The starting design was a 122-residue nanobody aimed at a BrnT family toxin from Alphaproteobacteria. It sat with CDR2 against a largely hydrophobic patch, while CDR1 and CDR3 reached toward nearby acidic residues. The structures and binding outcomes here all come from computation, and none was measured.

Target sequence: MGETDDFEWDDDKDAANRAKHGLPLRLGEFIFDGRLRLEPSFPRMVSGEPRYVAMADLAGRVILCVYVWRGRRGRLISVRRAHRSERRVFAQAIEGS

Starting nanobody: QVQLVESGGGLVQAGGSLRLSCAASGSVSSIRSMGWYRQAPGKQRELVAVIFGNTIEIYADSVEGRSTISSDNAKNTVYLQLSSLKPEDTAVYYCNARLKTSGRLGDFEDYWGQGTQVTVSS

In silico complex, binder last:
């Protein structure tokens, strides 16, 4: 179990995320330091638990994070680069703000 | 607030290497990431490399495989090692630090150094 003040993650899921997406789950902590776009079709219930999706620009990369709440901490489930269609939607949302 | 001082720029031949340094002072405990951006004449400032939490490195595609960002936490300093330099790497290189300014998510401040010139001759 990895954790920081505001976030936590499962070590096995972190290893899987690194293998699949080339990114550590902890990177998701840093998307919350910037301008976020919460996906409007979320939260969705998964195994009785609402899952959230957010995107932000991290150093010129749009990063997408899937997370849930565990009390005050966000539990990071998945972190990846946004796909082209997601980047387009993100850019439109940020311009409208 | 932080102050950022870049060093290590200069003139280098194509194929050569440089190591840039950026020392941070002030409210350094609030720093969430540090990185390097560059701007060539007539172009927009672009990412070179960034390190989050002193461990997670992200590189621009244009320098991946020939650059390394690293940090020395005891000195609050980040380094950018550039190798196999090309004339198109000629630019002013700027250090950036992003600080979290409150406990609220999404609250941050960016700080920039004054820049250091890198010139790659053919």
């Amino acid at each position: 179990m990895g954790e920081t003040d505001d976030f936590e993650w499962d070590d096995d899921k972190d290893a899987a995320n690194r293998a699949k997406h080339g990114l550590p789950l902890r990177l998701g902590e840093f998307i919350f330091d910037g301008r976020l776009r919460l996906e409007p079709s979320f939260p969705r219930m998964v195994s009785g638990e609402p899952r959230y999706v957010a995107m932000a620009d991290l150093a010129g990369r749009v990063i997408l994070c899937v997370y849930v709440w565990r009390g005050r901490r966000g539990r990071l489930i998945s972190v990846r680069r946004a796909h082209r269609s997601e980047r387009r939607v993100f850019a439109q949302a940020i311009e409208g703000s | 607030q932080v102050q950022l001082v870049e060093s290590g720029g200069g003139l280098v031949q194509a194929g050569g290497s440089l190591r840039l340094s950026c020392a941070a002072s002030g409210s350094v405990s609030s720093i969430r990431s540090m990185g390097w951006y560059r701007q060539a004449p007539g172009k927009q400032r672009e990412l070179v490399a960034v390190i989050f939490g002193n461990t997670i490195e992200i590189y621009a595609d244009s320098v991946e495989g020939r650059s390394t960002i690293s940090s020395d936490n005891a000195k609050n300093t980040v380094y950018l090692q550039l190798s196999s330099l090309k004339p198109e790497d000629t630019a002013v290189y700027y250090c950036n630090a992003r600080l979290k300014t409150s406990g609220r998510l999404g609250d941050f401040e960016d700080y920039w150094g004054q820049g250091t010139q890198v010139t790659v001759s053919s």

Numbering runs sequentially along each chain, without an antibody scheme. In CDR2, F52, I56 and I58 covered target L27 and its surroundings, while V50 and framework L47 met target A59. Binder Y59 and D61 held target R61 by a backbone hydrogen bond and a salt bridge, respectively. R32 in CDR1 paired with target E29 and D33. In CDR3, K100 paired with target D6, and L105, G106 and F108 lay along target F32 to G34. Each mutant was compared with the parent sequence, meaning the best design up to that point.

With F108L in CDR3, computed binding went up sharply. Leucine kept the phenylalanine's contacts with target D33 and G34, but its neighbours rearranged. Binder K100 switched its salt bridge from target D6 to D33, D107 reached target R35, and L105 left target F32. The smaller side chain may have let the loop settle differently. This became the parent sequence.

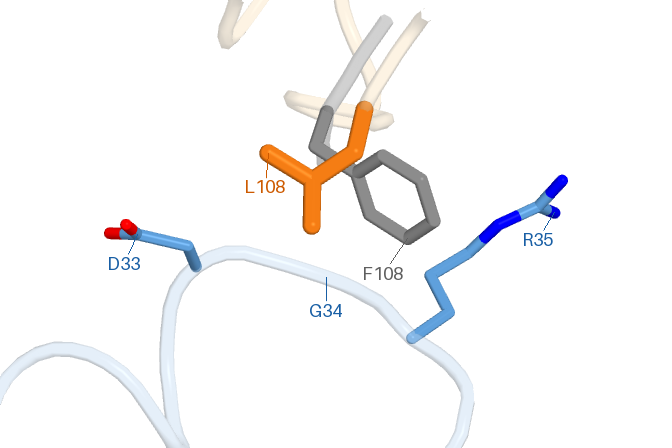
F108L beside target D33, G34 and R35, with the old side chain in gray, the new one in orange and target residues in blue. These views use one predicted model apiece and draw its polar contacts as dashes; the text follows the consensus of the predictions, so the two can differ.

R32T in CDR1 came out far behind in the prediction, with no reliable placement on the target. Arginine had bridged target E29 and D33 and leaned against F30. Threonine is short and neutral, so it probably could not replace that anchor.

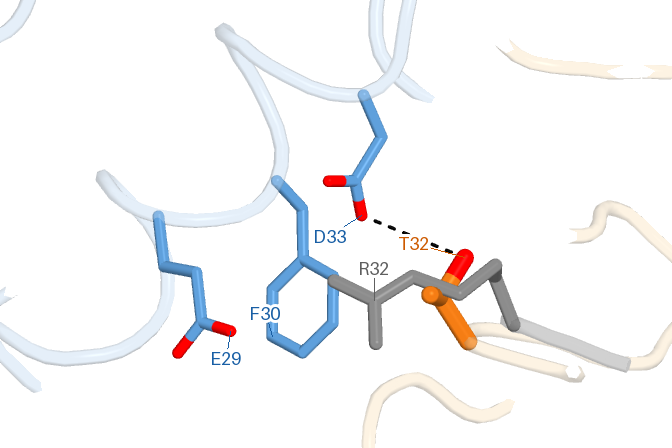
R32T with target E29, F30 and D33.

Combining F52N, R98D, L105I and G106K gave a large predicted loss and no dependable binding position. Binder F52 had covered target L27, F30 and L58, whereas the other three residues only grazed the target. A small polar asparagine seems ill suited to that hydrophobic patch, though its effect was not isolated.

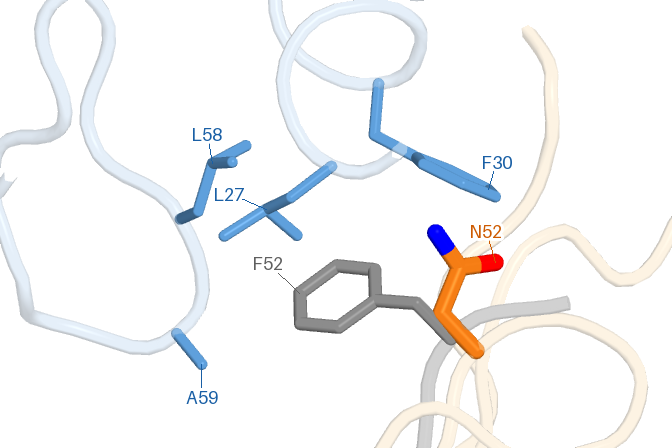
F52N near target L27, F30, L58 and A59, with the mutant laid onto the earlier design's pose.

The predicted effect of S33I, V50M, I58M and G103S together was positive, and the binder shifted its position. In CDR1, I33 met target F30, where serine had made no lasting contact. In CDR2, M58 kept target L27 and R61 and added L58, A59 and I63, while M50 stayed against target A59. Binder S103 remained off the interface. Binder K100 returned to target D6, and L105 settled against target D6 and F7. Broader hydrophobic coverage is a plausible cause, but no single replacement can take the credit. All four entered the parent sequence.

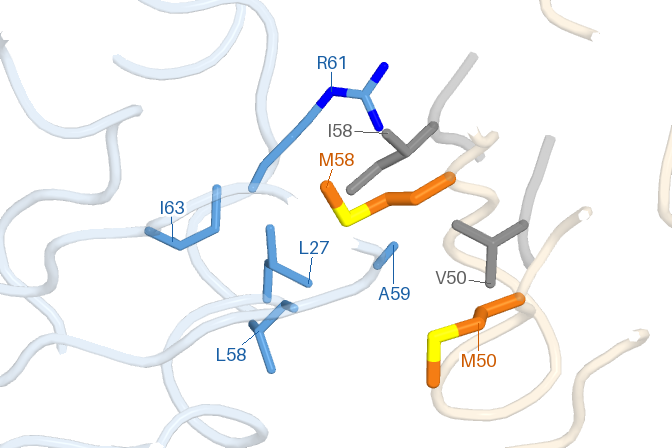
I58M and V50M with target L27, L58, A59, R61 and I63.

G53Y in CDR2 sent computed binding down. Glycine had lain lightly against target R26 and F30, and tyrosine only brushed F30. Binder T55 moved onto target R26, L27 and F30, while I56 and M58 both lost target L27. Accommodating the ring apparently disturbed the loop's fit.

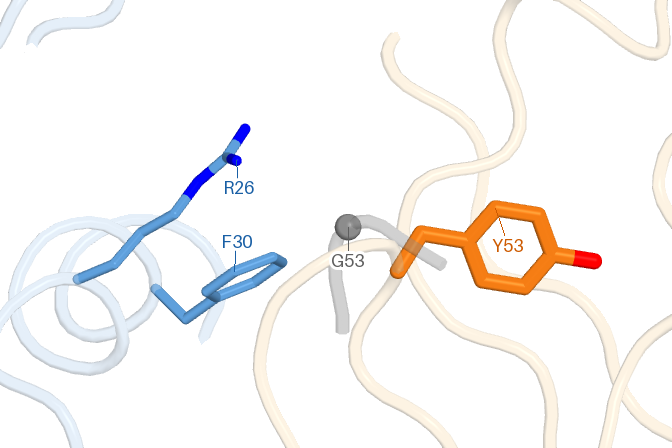
G53Y beside target R26 and F30.

G53N produced a large predicted loss, and the complex could not be modelled with confidence. Asparagine is smaller than tyrosine yet fared worse, so bulk alone was not the explanation. The loop may depend on glycine's backbone freedom beside target R26 and F30.

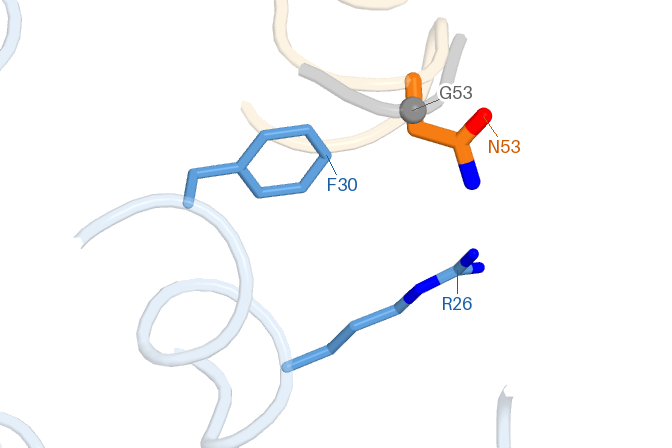
G53N beside target R26 and F30.

R98E in CDR3 came out behind in the prediction. Arginine had hydrogen-bonded to the backbone of target D33 while lying against the like-charged R35. Glutamate turned that apparent repulsion into a salt bridge, and binder G106 gained a backbone bond to target F32. However, glutamate cannot donate arginine's hydrogen bond, which may have been worth more.

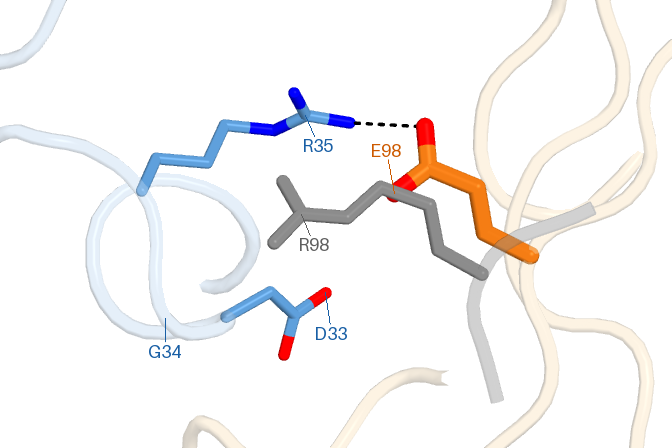
R98E with target D33, G34 and R35.

For G53L, R98F, L108F and D110E together, the predicted effect was strongly negative, with no trustworthy pose. The mutant gave up the CDR2 glycine, removed the side chain bonded to target D33's backbone, undid F108L and lengthened the acid paired with target R35. Any of these could have contributed.

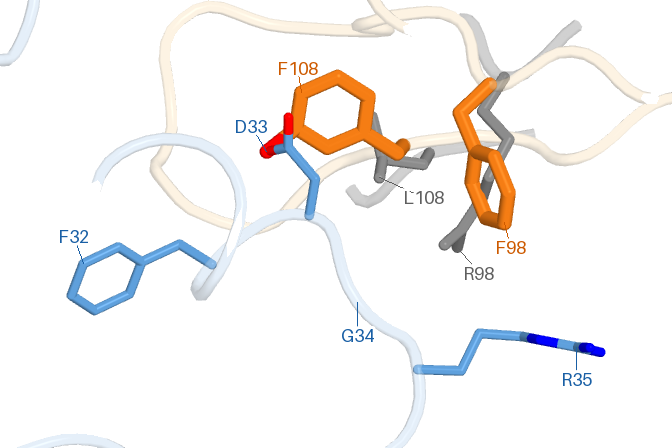
L108F and R98F with target F32, D33, G34 and R35.

L108Y brought a predicted gain. Leucine had by now been touching only target D33, whereas tyrosine spanned D33 and R35, and binder R98 also closed against target D33. A ring with a polar hydroxyl plausibly suits this charged edge. Phenylalanine had trailed leucine in an earlier background, so aromatic character alone seems an incomplete explanation. Y108 joined the parent sequence.

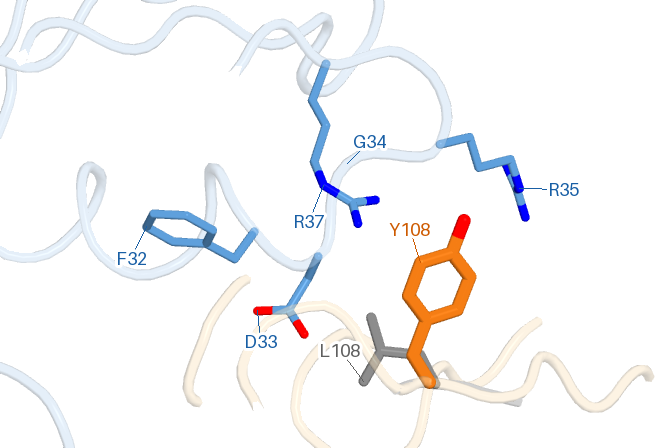
L108Y among target F32, D33, G34, R35 and R37.

With R32F, G53F, L105I and D110S, computed binding fell steeply and the binder's placement became uncertain. R32F removed the charge paired with target E29 and D33, and D110S the charge paired with target R35. G53F also put a ring where the binder's backbone was now hydrogen-bonding to target R26. Their separate costs could not be resolved.

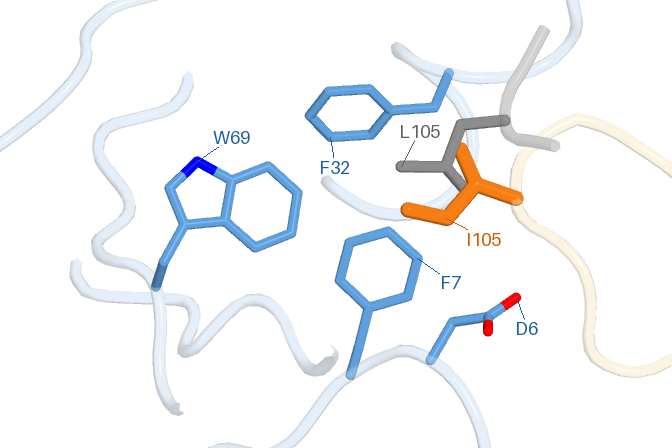
L105I near target D6, F7, F32 and W69.

L105I alone, in CDR3, had a negative predicted effect. Isoleucine touched target D6, F7 and F32 just as leucine had, so the contacts did not explain the result. Branching closer to the backbone may have fitted less comfortably.

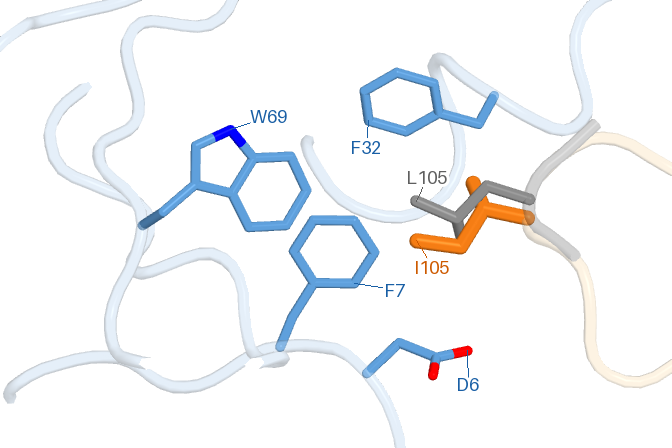
The single replacement L105I with target D6, F7, F32 and W69.

The mutant carrying Y59S, R98K, L105M and G106H came out well behind in the prediction. Binder S59 kept the backbone bond to target R61, but K98 lost steady contact, M105 left target D6, F7 and F32, and H106 only skimmed the surface. Binder M58 also lost target L58 and I63. A new hydrogen bond from Y108 to target D33 apparently could not make up for loosening both CDR2 and CDR3.

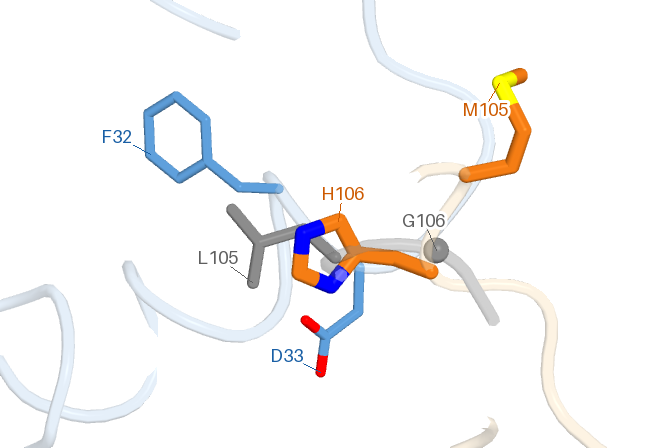
L105M and G106H near target F32 and D33, with the old binder laid onto the new pose.

Y59D, K100Y, L105Y and Y108W together caused a large predicted loss. Binder D59 added a salt bridge to target R61, Y100 hydrogen-bonded to target D33, and W108 spread across target D33 to R35. Against that, the salt bridge to target D6 vanished, Y105 made no lasting contact, and binder M58 lost target L58 and I63. The new polar contacts seem to have been a poor trade.

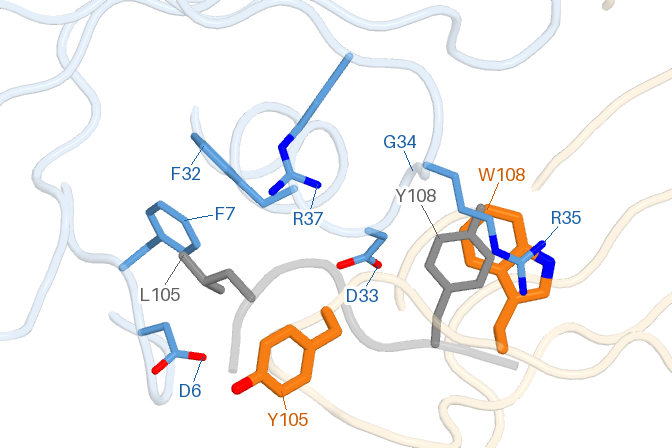
Y108W and L105Y with target D6, F7, F32, D33, G34, R35 and R37.

G53A lowered computed binding. Alanine rested against target R26 and F30, but the backbone hydrogen bond to R26 disappeared. Binder R32 also lost its salt bridge to target E29 and its contact with F30, although R98 gained a salt bridge to target D33. Even a methyl group appeared to disturb the neighbouring anchor.

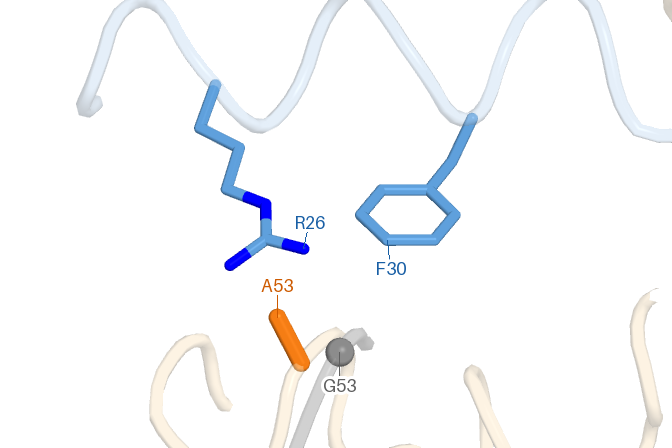
G53A beside target R26 and F30.

Y108H resulted in a predicted loss. Histidine hydrogen-bonded to target D33 but no longer lay against R35, which binder N96 picked up instead. Binder I33 lost target F30, and R32 came close to the like-charged target R26. Tyrosine's longer reach may have kept the interface better aligned.

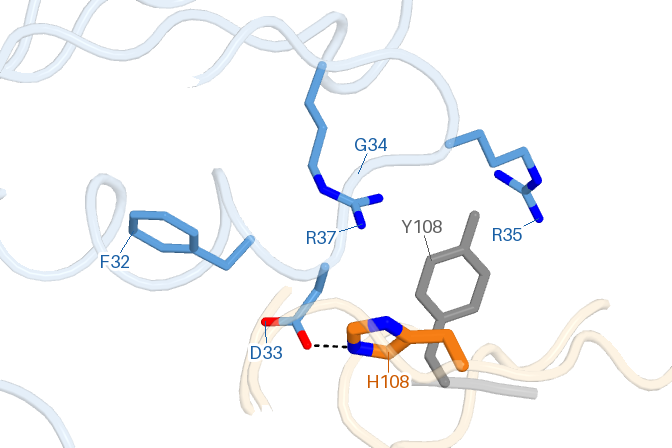
Y108H among target F32, D33, G34, R35 and R37.

Computed binding went far down with M50V, R98D, L99A and L105I. Binder V50 still met target A59, and position 99 stayed off the interface. However, D98 lost the hold on target D33, I105 kept only target F32, and M58 lost target L58 and I63. This was consistent with the earlier single replacements at 98 and 105, without isolating either.

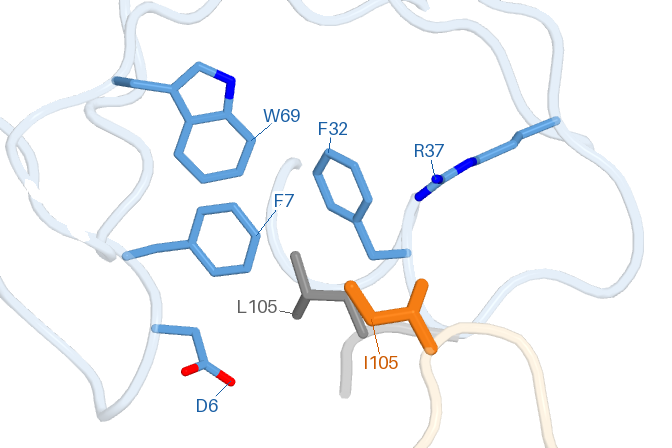
L105I with target D6, F7, F32, R37 and W69.

The predicted effect of F52L, T55R, I56W and G106W was heavily negative, and no convincing complex emerged. Binder F52 and I56 had together covered target P24, R26, L27, F30 and L58. Shrinking one while enlarging the other may have spoiled that fit. T55R also put a positive charge near target R26, and G106W added bulk near target F32.

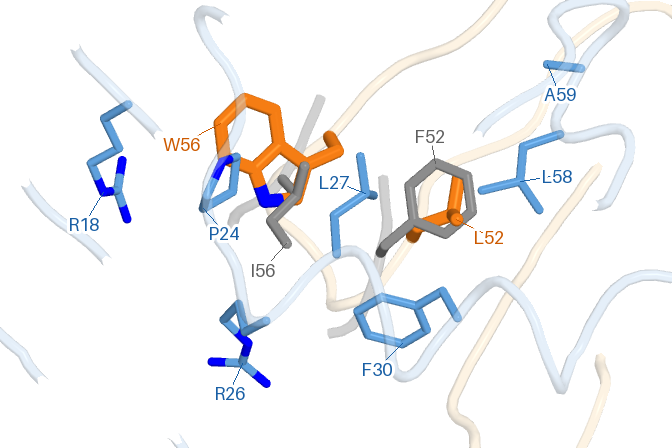
F52L and I56W with target R18, P24, R26, L27, F30, L58 and A59.

F52Y, T55L, K100T and D110N came out far behind in the prediction, leaving the binding position unresolved. The mutant removed the charges paired with target D6 and R35, brought a hydroxyl to the hydrophobic patch around target F30, and placed leucine beside target R26. The individual effects could not be separated.

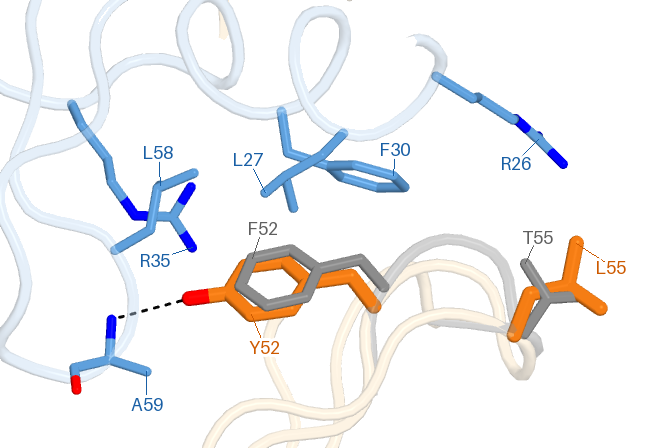
F52Y and T55L with target R26, L27, F30, R35, L58 and A59.

G106D in CDR3 gave a large predicted loss. Glycine had only brushed target F32 and R37. Aspartate formed a salt bridge with R37, while binder M58 lost target I63. These changes hardly explained a drop of that size, though the loop may need glycine's flexibility.

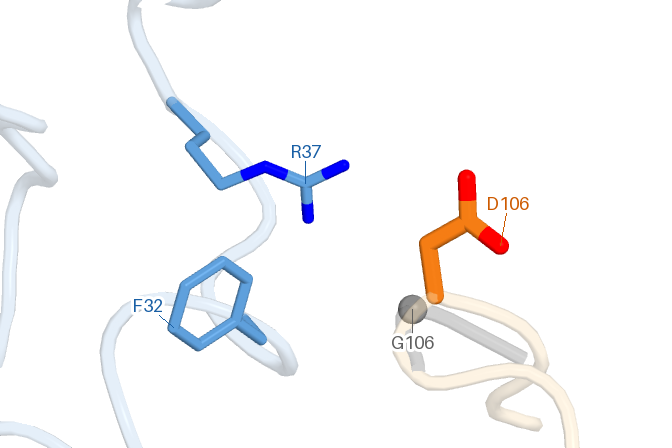
G106D beside target F32 and R37.

The best design overall was therefore the L108Y mutant, which differed from the start by S33I, V50M, I58M, G103S and F108Y. It came out far ahead of the starting nanobody in the prediction, with a confidently modelled interface.

Final nanobody: QVQLVESGGGLVQAGGSLRLSCAASGSVSSIRIMGWYRQAPGKQRELVAMIFGNTIEMYADSVEGRSTISSDNAKNTVYLQLSSLKPEDTAVYYCNARLKTSSRLGDYEDYWGQGTQVTVSS

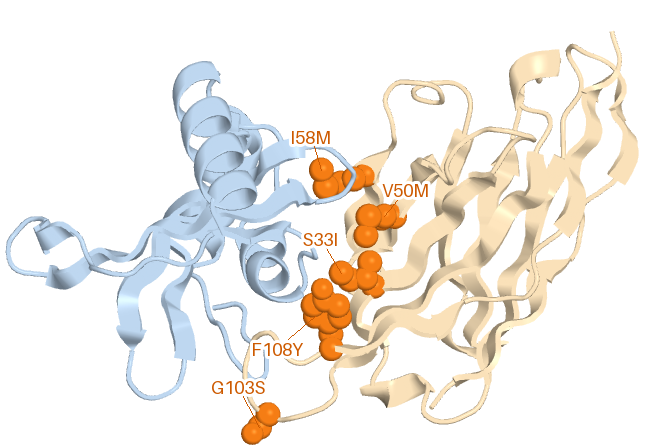
The whole final complex, with the target in pale blue, the binder in pale orange and side chains that differ from the start as orange spheres.

For this target, the predictions favored hydrophobic coverage of L27, F30, L58, A59 and I63, supplied by binder I33, L47, M50, F52, I56 and M58, although none of those positions was varied alone. Around that patch they favored arginine at binder 32 for target E29 and D33, arginine at 98 for the backbone of target D33, leucine at 105 against target F7 and F32, and tyrosine at 108 across target D33 and R35. The best design also paired binder K100 with target D6, binder D110 with target R35, and binder D61 and E64 with target R61, though these pairs were not tested individually.

The predictions argued against shortening binder R32, swapping L105 for isoleucine, or replacing the glycines at 53 and 106. They also gave no reason to chase every nearby charge: acids at binder 98 and 106 each made a new salt bridge to a target arginine, and both lowered computed binding.